Varying an antibody against a colicin D immunity domain protein

The target is a protein from Pseudomonadota that contains a colicin D immunity protein domain. Its sequence, which may cover just one domain, is: MSSIEWLEPYILLVTQFVVGEVTAGQFEASYMDMFKNESREIPDDIYDVLNDLFSDVDAYCGDPDLRGDEDLDELTLLSRAKEALRKLT

The site is mostly helical and draws on stretches near both ends of the target chain. The binder is an antibody Fv, whose heavy and light chains start as: VH: EVQLVQSGAEVKKPGESLKISCKGSGYTFIFAAIGWVRQMPGKGLEWMGLIIIISSDIEYSPSFQGQVTISADKSITTAYLQWSSLKASDTAMYYCARGGGLLNFELDSWGQGTLVTVSS VL: DIVMTQTPLSSPVTLGQPASISCRSSQSLTDVNGITQLSWLQQRPGQPPRLLIYEVSNRASGVPDRFSGSGAGTDFTLKISRVEAEDVGVYYCMQSLQRPSTFGGGTKVEIK

A model of the two together, with the target as the first chain:
């Protein structure tokens, strides 16, 4: 499988979130599922980007009443998703 | 070398349909957006809209919403601009341009332009 | 939409003399990461536009150092330190902070 074929689903999902096609909650659920089930050998520099985004997604809390100091709101998650796209593309 | 090669000049009559193309090469096509820009004779640049290739998300400038259709075919790395019924006021030069990255719309590469002439 | 206003509309200049083009935006063009999303395009007669300057002051590949960009907030300037014959054309500013991107009305540089 070429590098473009395995990377494409991640780029698509992140793009859908950034353009508003999916909500932050939908993005969170789908990204966590996709990355947790990732079993392929990924170059370290690319893996680091995907893993950093996973950490950001894992820290996302949509409910302002439940959000702690280390949690991300939607606007911050969006900024992190855009940064991940810049690094991957 | 990033290249955007557009289809050739068109001479059409009002009411006819038209689809012009913009073929990209020298970069990963799905990792970029393609925008379309109109320039009427002797006038400035007008943003028409864009397509984010990987997601097929399309945004039109309000002036062009419902006037044209933007699309792409990833398998041949080609973006399209299409009219269902041309008007004389559609006479213009049409450029495609690449945004430099998936979310960067700095238009770092431009096609050569497609002149569309619509006259009775 | 973010409105981009350019002045002057026309800038006749003597060969070898400087030219200065102004662009004003209706709102700040700086994103959440501190990057200002302002570009300058050049369109020579009979040619497609080309990117000259991105992010206010960065020259695109192959652009001579006589072109410089500056500005902050809503006020931006493109300068040509010594105008040459091949610099004749129309210059556009463009914002890419918000969709849709928008262009200034253009400034024609010509030799007098």
């Amino acid at each position: 499988m070429s590098s473009i074929e395995w990377l494409e689903p991640y780029i698509l999902l992140v793009t859908q979130f950034v353009v508003g096609e999916v909500t932050a909650g939908q993005f969170e659920a789908s990204y966590m599922d996709m990355f947790k089930n990732e079993s392929r050998e990924i170059p370290d520099d690319i893996y680091d980007v995907l893993n950093d985004l996973f950490s950001d997604v894992d820290a996302y809390c949509g409910d302002p009443d439940l959000r702690g100091d280390e949690d991300l709101d939607e606007l911050t998650l969006l900024s992190r998703a855009k940064e991940a796209l810049r690094k991957l593309t | 070398e990033v290249q955007l090669v557009q289809s050739g000049a068109e001479v059409k009559k009002p009411g006819e349909s038209l689809k012009i193309s913009c073929k990209g090469s020298g970069y990963t096509f799905i990792f970029a957006a393609i925008g379309w820009v109109r320039q009427m004779p002797g006038k400035g640049l007008e943003w028409m809209g864009l397509i984010i290739i990987i997601s097929s998300d399309i945004e039109y400038s309000p002036s062009f919403q419902g006037q044209v259709t933007i699309s792409a075919d990833k398998s041949i790395t080609t973006a399209y601009l299409q009219w269902s019924s041309l008007k004389a006021s559609d006479t213009a030069m049409y450029y495609c341009a690449r945004g430099g990255g998936l979310l960067n719309f700095e238009l770092d590469s431009w096609g050569q332009g497609t002149l569309v002439t619509v006259s009775s | 939409d973010i409105v981009m206003t350019q002045t002057p509309l026309s800038s006749p200049v003597t060969l070898g003399q400087p030219a200065s083009i102004s662009c004003r935006s209706s709102q700040s063009l700086t994103d959440v990461n501190g990057i200002t999303q302002l570009s300058w395009l050049q369109q020579r007669p009979g040619q497609p536009p080309r990117l000259l300057i991105y992010e206010v002051s960065n020259r695109a590949s192959g652009v001579p150092d006589r072109f410089s960009g500056s500005g902050a907030g809503t006020d931006f300037t493109l300068k040509i330190s010594r105008v040459e014959a091949e610099d004749v054309g129309v210059y556009y500013c463009m914002q890419s902070l918000q969709r849709p991107s928008t262009f200034g009305g253009g400034t024609k540089v010509e030799i007098k």

Binder residues carry the prefix H: or L: for their chain, while target residues have none. Numbering runs sequentially along each chain and follows no antibody scheme. All structures and outcomes here come from computation, not experiment. Each variant is compared with the baseline, the best design up to that point.

The first edit is H:I54Y, in CDR-H2, where the isoleucine rests against I11, L12 and T15. Gain, loss or no change?

Prediction: A large loss. The model finds no reliable placement for this variant. A likely reason is that a bulky ring cannot fit where the smaller isoleucine meets the helix.

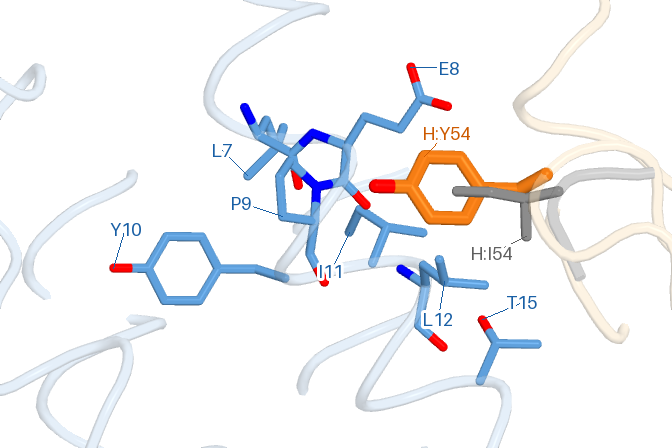
H:I54Y is laid onto the baseline pose near I11, L12 and T15, with the old side chain gray, the new one orange and target residues blue. These views use one predicted model apiece and draw its polar contacts as dashes; the discussion ignores those that don't recur across predictions.

In CDR-L1, L:V32 has no consistent contact with the target. How does L:V32Y rate as a change to binding?

Prediction: Neutral, most likely. The tyrosine reaches S79, but that touch appears to add little, and the baseline keeps its valine.

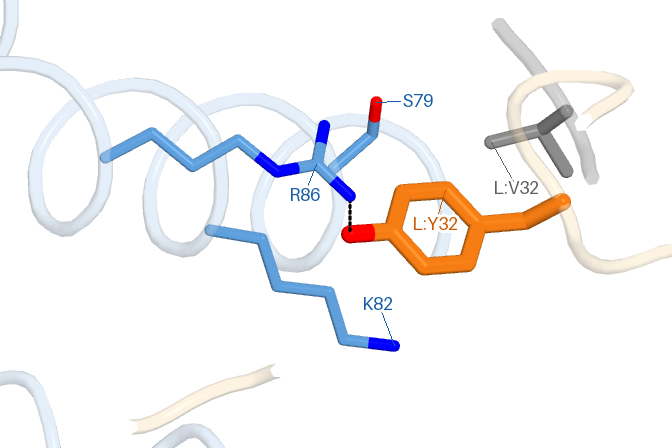
L:V32Y is shown with target residues S79, K82 and R86.

H:F31, in CDR-H1, sits among I4, L7, I11 and T89. Does H:F31Y make the binder stick better?

Prediction: No, it makes binding worse. The modelled pose becomes uncertain. Tyrosine adds only a hydroxyl, which suggests that this largely hydrophobic patch has little room or no polar partner for it.

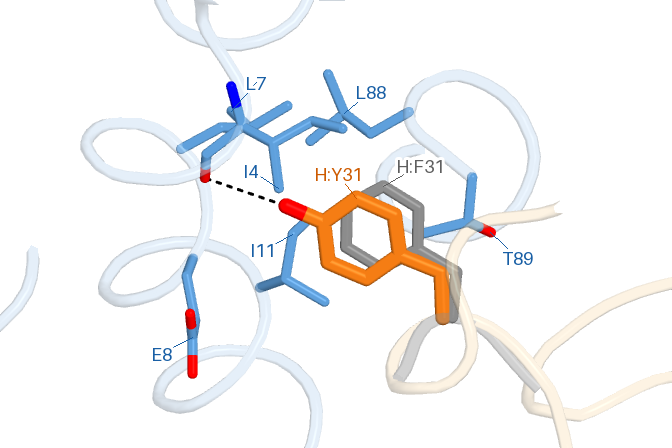
H:F31Y appears among target residues I4, L7, I11 and T89.

H:I54G removes the side chain that meets I11, L12 and T15. Does it leave binding unchanged?

Prediction: No, binding goes down sharply. No dependable pose emerges. Glycine gives up the hydrophobic surface and may make the loop floppier. Together with the tyrosine result, this suggests that the position needs a side chain of about isoleucine's size.

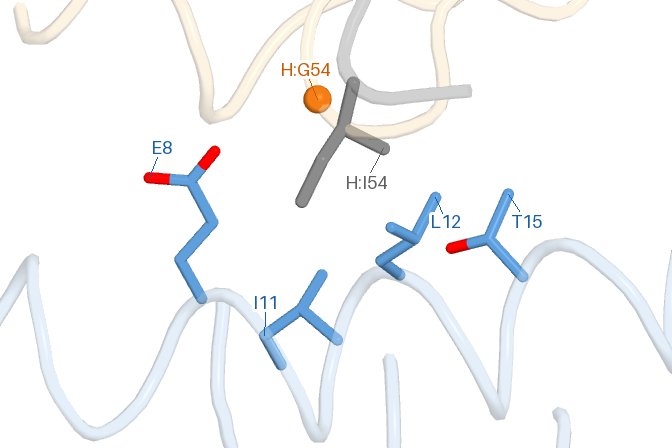
H:I54G is laid onto the baseline pose beside E8, I11, L12 and T15.

H:F31T puts a small polar residue in place of the ring touching I4, L7, I11 and T89. In the model, does it tighten or loosen the complex?

Prediction: It loosens the complex greatly. The binder can no longer be placed with confidence. Both replacements at H:31 bring a hydroxyl, and threonine probably fares worse because it also leaves the ring's space empty.

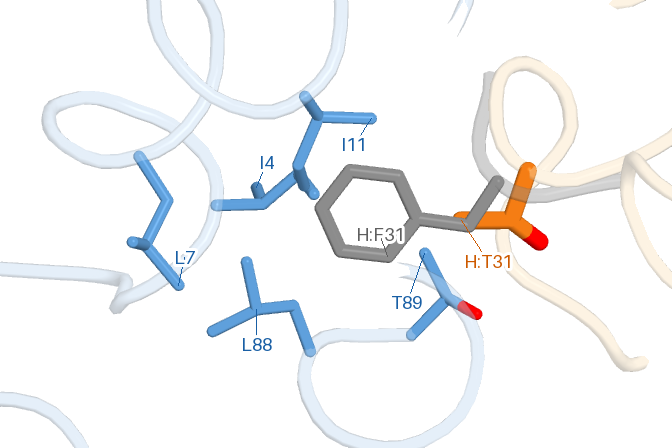
H:F31T is drawn with target residues I4, L7, I11, L88 and T89.

Next door, H:I30 lies against I4 and E8. Does the H:I30L variant retain, exceed or fall short of the baseline's binding?

Prediction: It retains it. Leucine stays on E8 and lets go of I4, so that particular contact seems dispensable. The starting design remains the baseline.

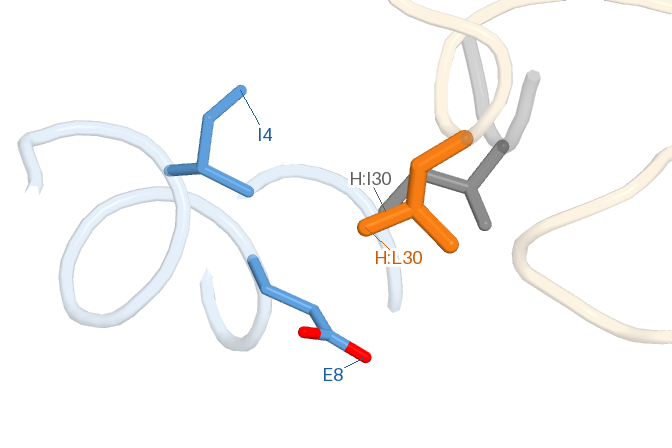
H:I30L is shown beside target residues I4 and E8.

In CDR-H3, H:L103 contacts V18, K82 and L85. Gain, loss or no change from H:L103V?

Prediction: Gain. Valine keeps K82 and L85 and trades V18 for R86. Elsewhere, H:I52 now meets V19, H:D57 meets E21 and L:V32 meets S79. The shorter side chain may let several loops settle closer to the target. This variant becomes the baseline.

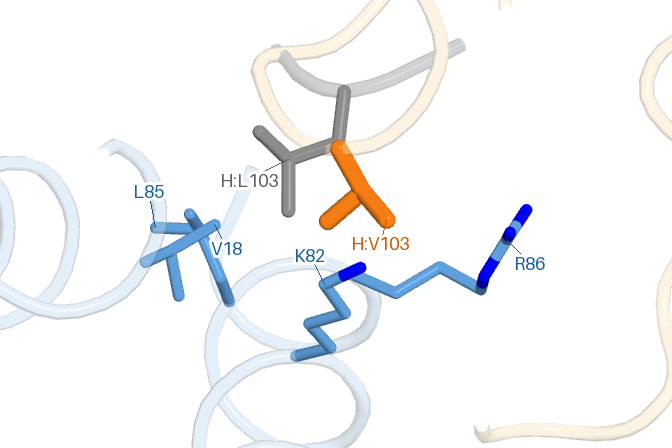
H:L103V appears with target residues V18, K82, L85 and R86.

L:I35, in CDR-L1, only grazes R86. How does L:I35Y rate?

Prediction: Neutral, most likely. The tyrosine lies more fully against R86. Aromatic rings often pair well with arginine, but the closer contact brings no clear computed benefit here, and the edit is not kept.

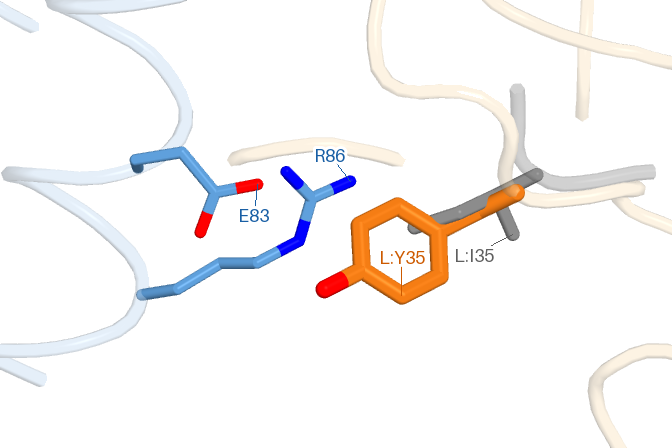
L:I35Y is drawn near target residues E83 and R86.

H:L102, in CDR-H3, leans on L85 in the baseline. Does H:L102K help the binder stick to the target?

Prediction: No, it makes binding far worse. The model cannot settle on a trustworthy pose. The probable cost is bringing a charged group out of water and up against a hydrophobic surface.

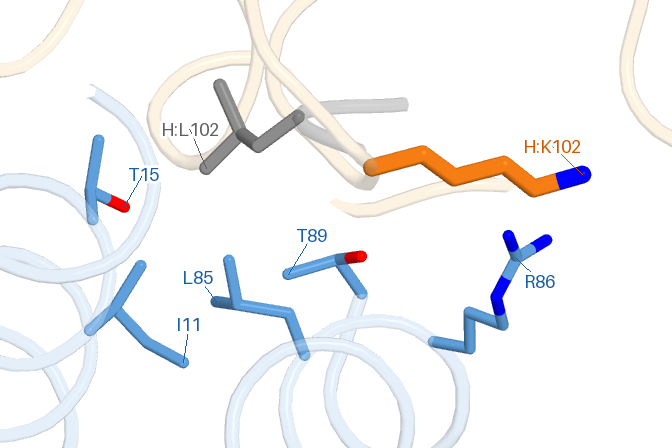
H:L102K is shown with target residues I11, T15, L85, R86 and T89.

Further along that loop, H:N104 just brushes R86. Does H:N104Q, which lengthens the side chain by a carbon, leave binding unchanged?

Prediction: Yes, essentially unchanged. Glutamine also just brushes R86, and a hydrogen bond appears between L:N33 and E83. The similar amides seem interchangeable at so light a contact, and asparagine stays.

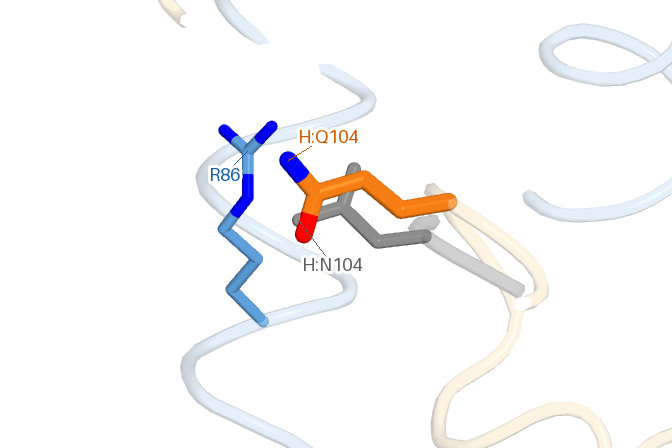
H:N104Q appears beside target residue R86.

H:L102Q swaps the leucine resting on L85 for an uncharged polar residue. Does the modelled complex tighten or loosen?

Prediction: It loosens. Glutamine still reaches L85, but neighbouring H:V103 loses its contact with R86. The position appears to prefer a hydrocarbon side chain, with an amide costly and lysine's charge costlier still.

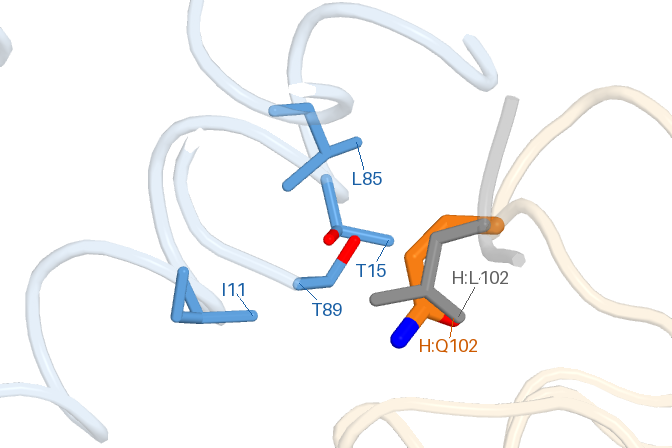
H:L102Q is drawn with target residues I11, T15, L85 and T89.

Back in CDR-H2, H:S55 makes only glancing contact with L12, Q16 and E21. Does H:S55Q retain, exceed or fall short of the baseline's binding?

Prediction: It falls far short. Glutamine touches T15 and forms a hydrogen bond with E21, but H:I52 comes off V19, H:D57 off E21 and L:V32 off S79. Accommodating the long polar side chain may shift the binder, though the contacts alone do not explain so large a drop.

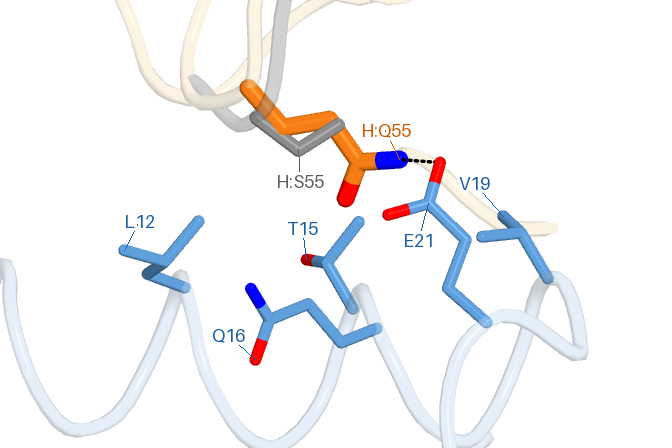
H:S55Q is shown among target residues L12, T15, Q16, V19 and E21.

H:S55D replaces the same serine, at the edge of L12, Q16 and E21, with aspartate. Gain, loss or no change?

Prediction: Loss. Aspartate contacts L12 but brings its negative charge close to that of E21, and H:I54 loses touch with T15. Repulsion is a plausible cause, perhaps alongside a cost shared with glutamine: partly burying a polar group larger than serine's.

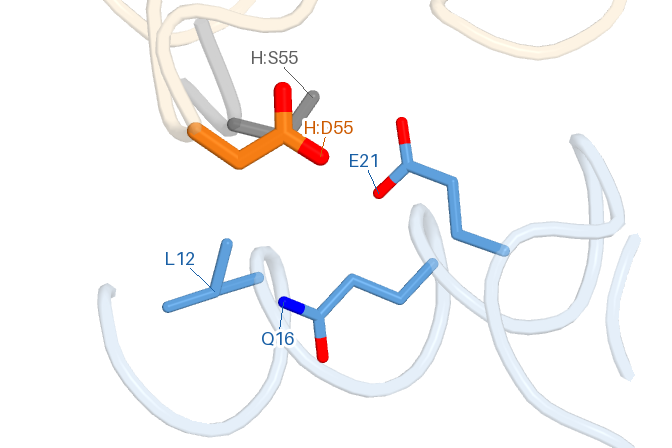
H:S55D appears with target residues L12, Q16 and E21.

H:I30K puts a positive charge where isoleucine meets I4 and E8. How does it rate as a change to binding?

Prediction: Harmful, most likely. Lysine lies along E8 and forms a salt bridge with it, while the I4 contact goes. Leucine also gives up I4 without a predicted penalty, so the charge is the likelier culprit. The salt bridge may not repay the cost of pulling water away from lysine.

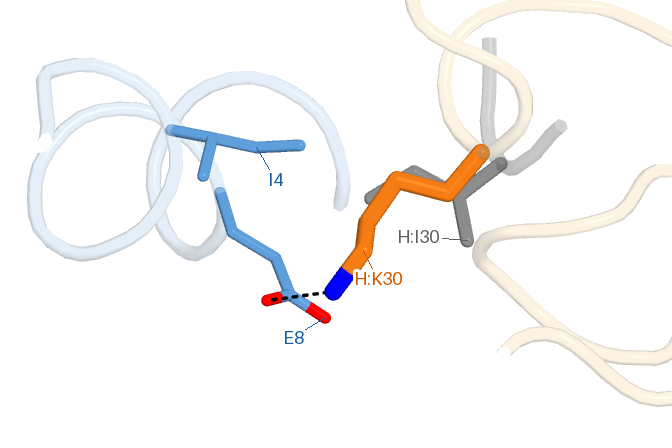
H:I30K is drawn beside target residues I4 and E8.

In CDR-L1, L:N33 touches S79 and forms a hydrogen bond with it. Does L:N33Q make the binder stick better?

Prediction: No, binding stays roughly where it is. Glutamine contacts S79 and K82 and makes hydrogen bonds to R86 and the S79 backbone. These may only offset the cost of holding a more flexible side chain still. The edit is not carried forward.

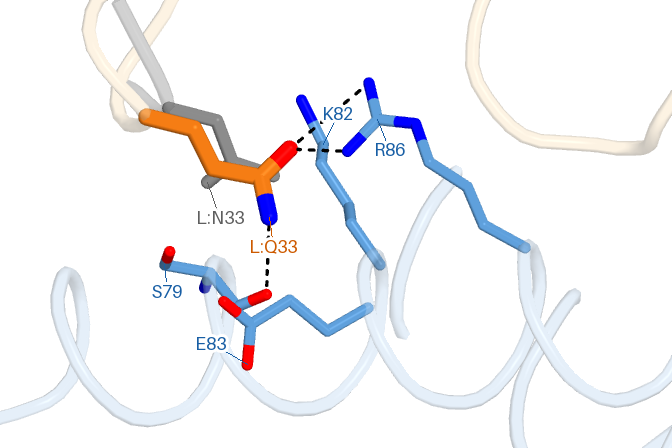
L:N33Q is shown with target residues S79, K82, E83 and R86.

H:S55L puts leucine in place of the serine that skims L12, Q16 and E21. Does it leave binding unchanged?

Prediction: No, binding goes up. Leucine nestles against T15, Q16 and V19, and H:L102 regains a contact with T15. Meanwhile, H:I52 parts from V19, H:I54 from E8 and H:D57 from E21. Given how glutamine and aspartate fare, the benefit probably comes from filling this space with something nonpolar. H:S55L joins H:L103V in the baseline.

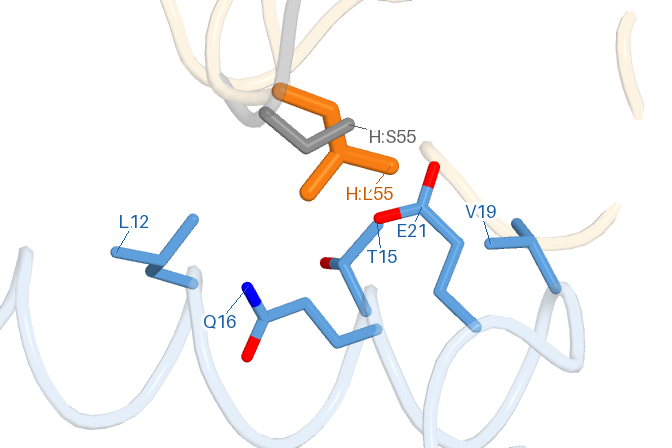
H:S55L appears among target residues L12, T15, Q16, V19 and E21.

In this baseline, H:D57 in CDR-H2 sits near E21, another acidic residue. In the model, does H:D57R tighten or loosen the complex?

Prediction: It tightens the complex. Arginine lies against V19 and E21 and forms a salt bridge with E21, while L:N33 gains a hydrogen bond to R86. The edit likely turns repulsion into attraction, with the long side chain also covering some hydrophobic surface. It is carried forward.

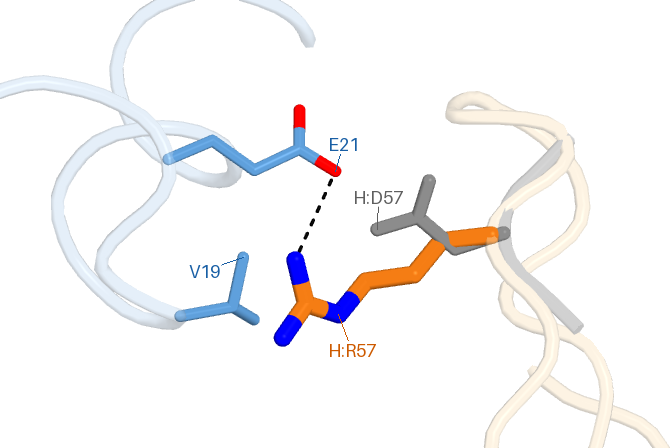
H:D57R is drawn with target residues V19 and E21.

The best design overall combines H:L103V, H:S55L and H:D57R. It is predicted to bind far better than the start, and its interface is modelled with confidence. Its sequence is: VH: EVQLVQSGAEVKKPGESLKISCKGSGYTFIFAAIGWVRQMPGKGLEWMGLIIIILSRIEYSPSFQGQVTISADKSITTAYLQWSSLKASDTAMYYCARGGGLVNFELDSWGQGTLVTVSS VL: DIVMTQTPLSSPVTLGQPASISCRSSQSLTDVNGITQLSWLQQRPGQPPRLLIYEVSNRASGVPDRFSGSGAGTDFTLKISRVEAEDVGVYYCMQSLQRPSTFGGGTKVEIK

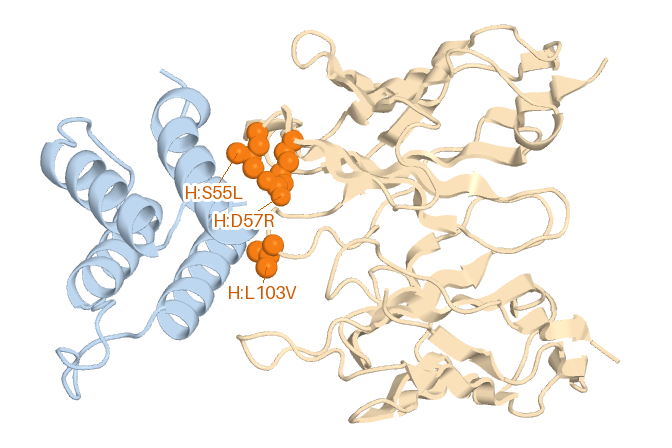
The whole final complex is shown with the target pale blue, the binder pale orange and the side chains that differ from the start as orange spheres.

So what does this target want from a binder? The predictions favor a hydrophobic core supplied by the heavy chain: phenylalanine at H:31 against L7, I11 and T89, isoleucine at H:54 against I11, L12 and T15, and leucine at H:102 between T15 and L85. Around it, they favor leucine at H:55 on T15 and Q16, a compact valine at H:103 on K82, L85 and R86, and isoleucine or leucine at H:30 beside E8.

Among the polar contacts, they favor arginine at H:57, facing E21. The final model also has R86 in a salt bridge with L:D31 and a hydrogen bond with H:N104, while L:N33 makes hydrogen bonds to S79, E83 and R86. That side seems more forgiving, since the edits tried at L:32, L:33, L:35 and H:104 hardly move predicted binding.

The predictions argue against polar or charged replacements at H:31 and H:102, drastic size changes at H:54, lysine at H:30, glutamine at H:55 and acidic residues near E21. A new hydrogen bond or salt bridge is not enough by itself: where this target offers a hydrophobic surface, the model prefers a nonpolar side chain sized to fit.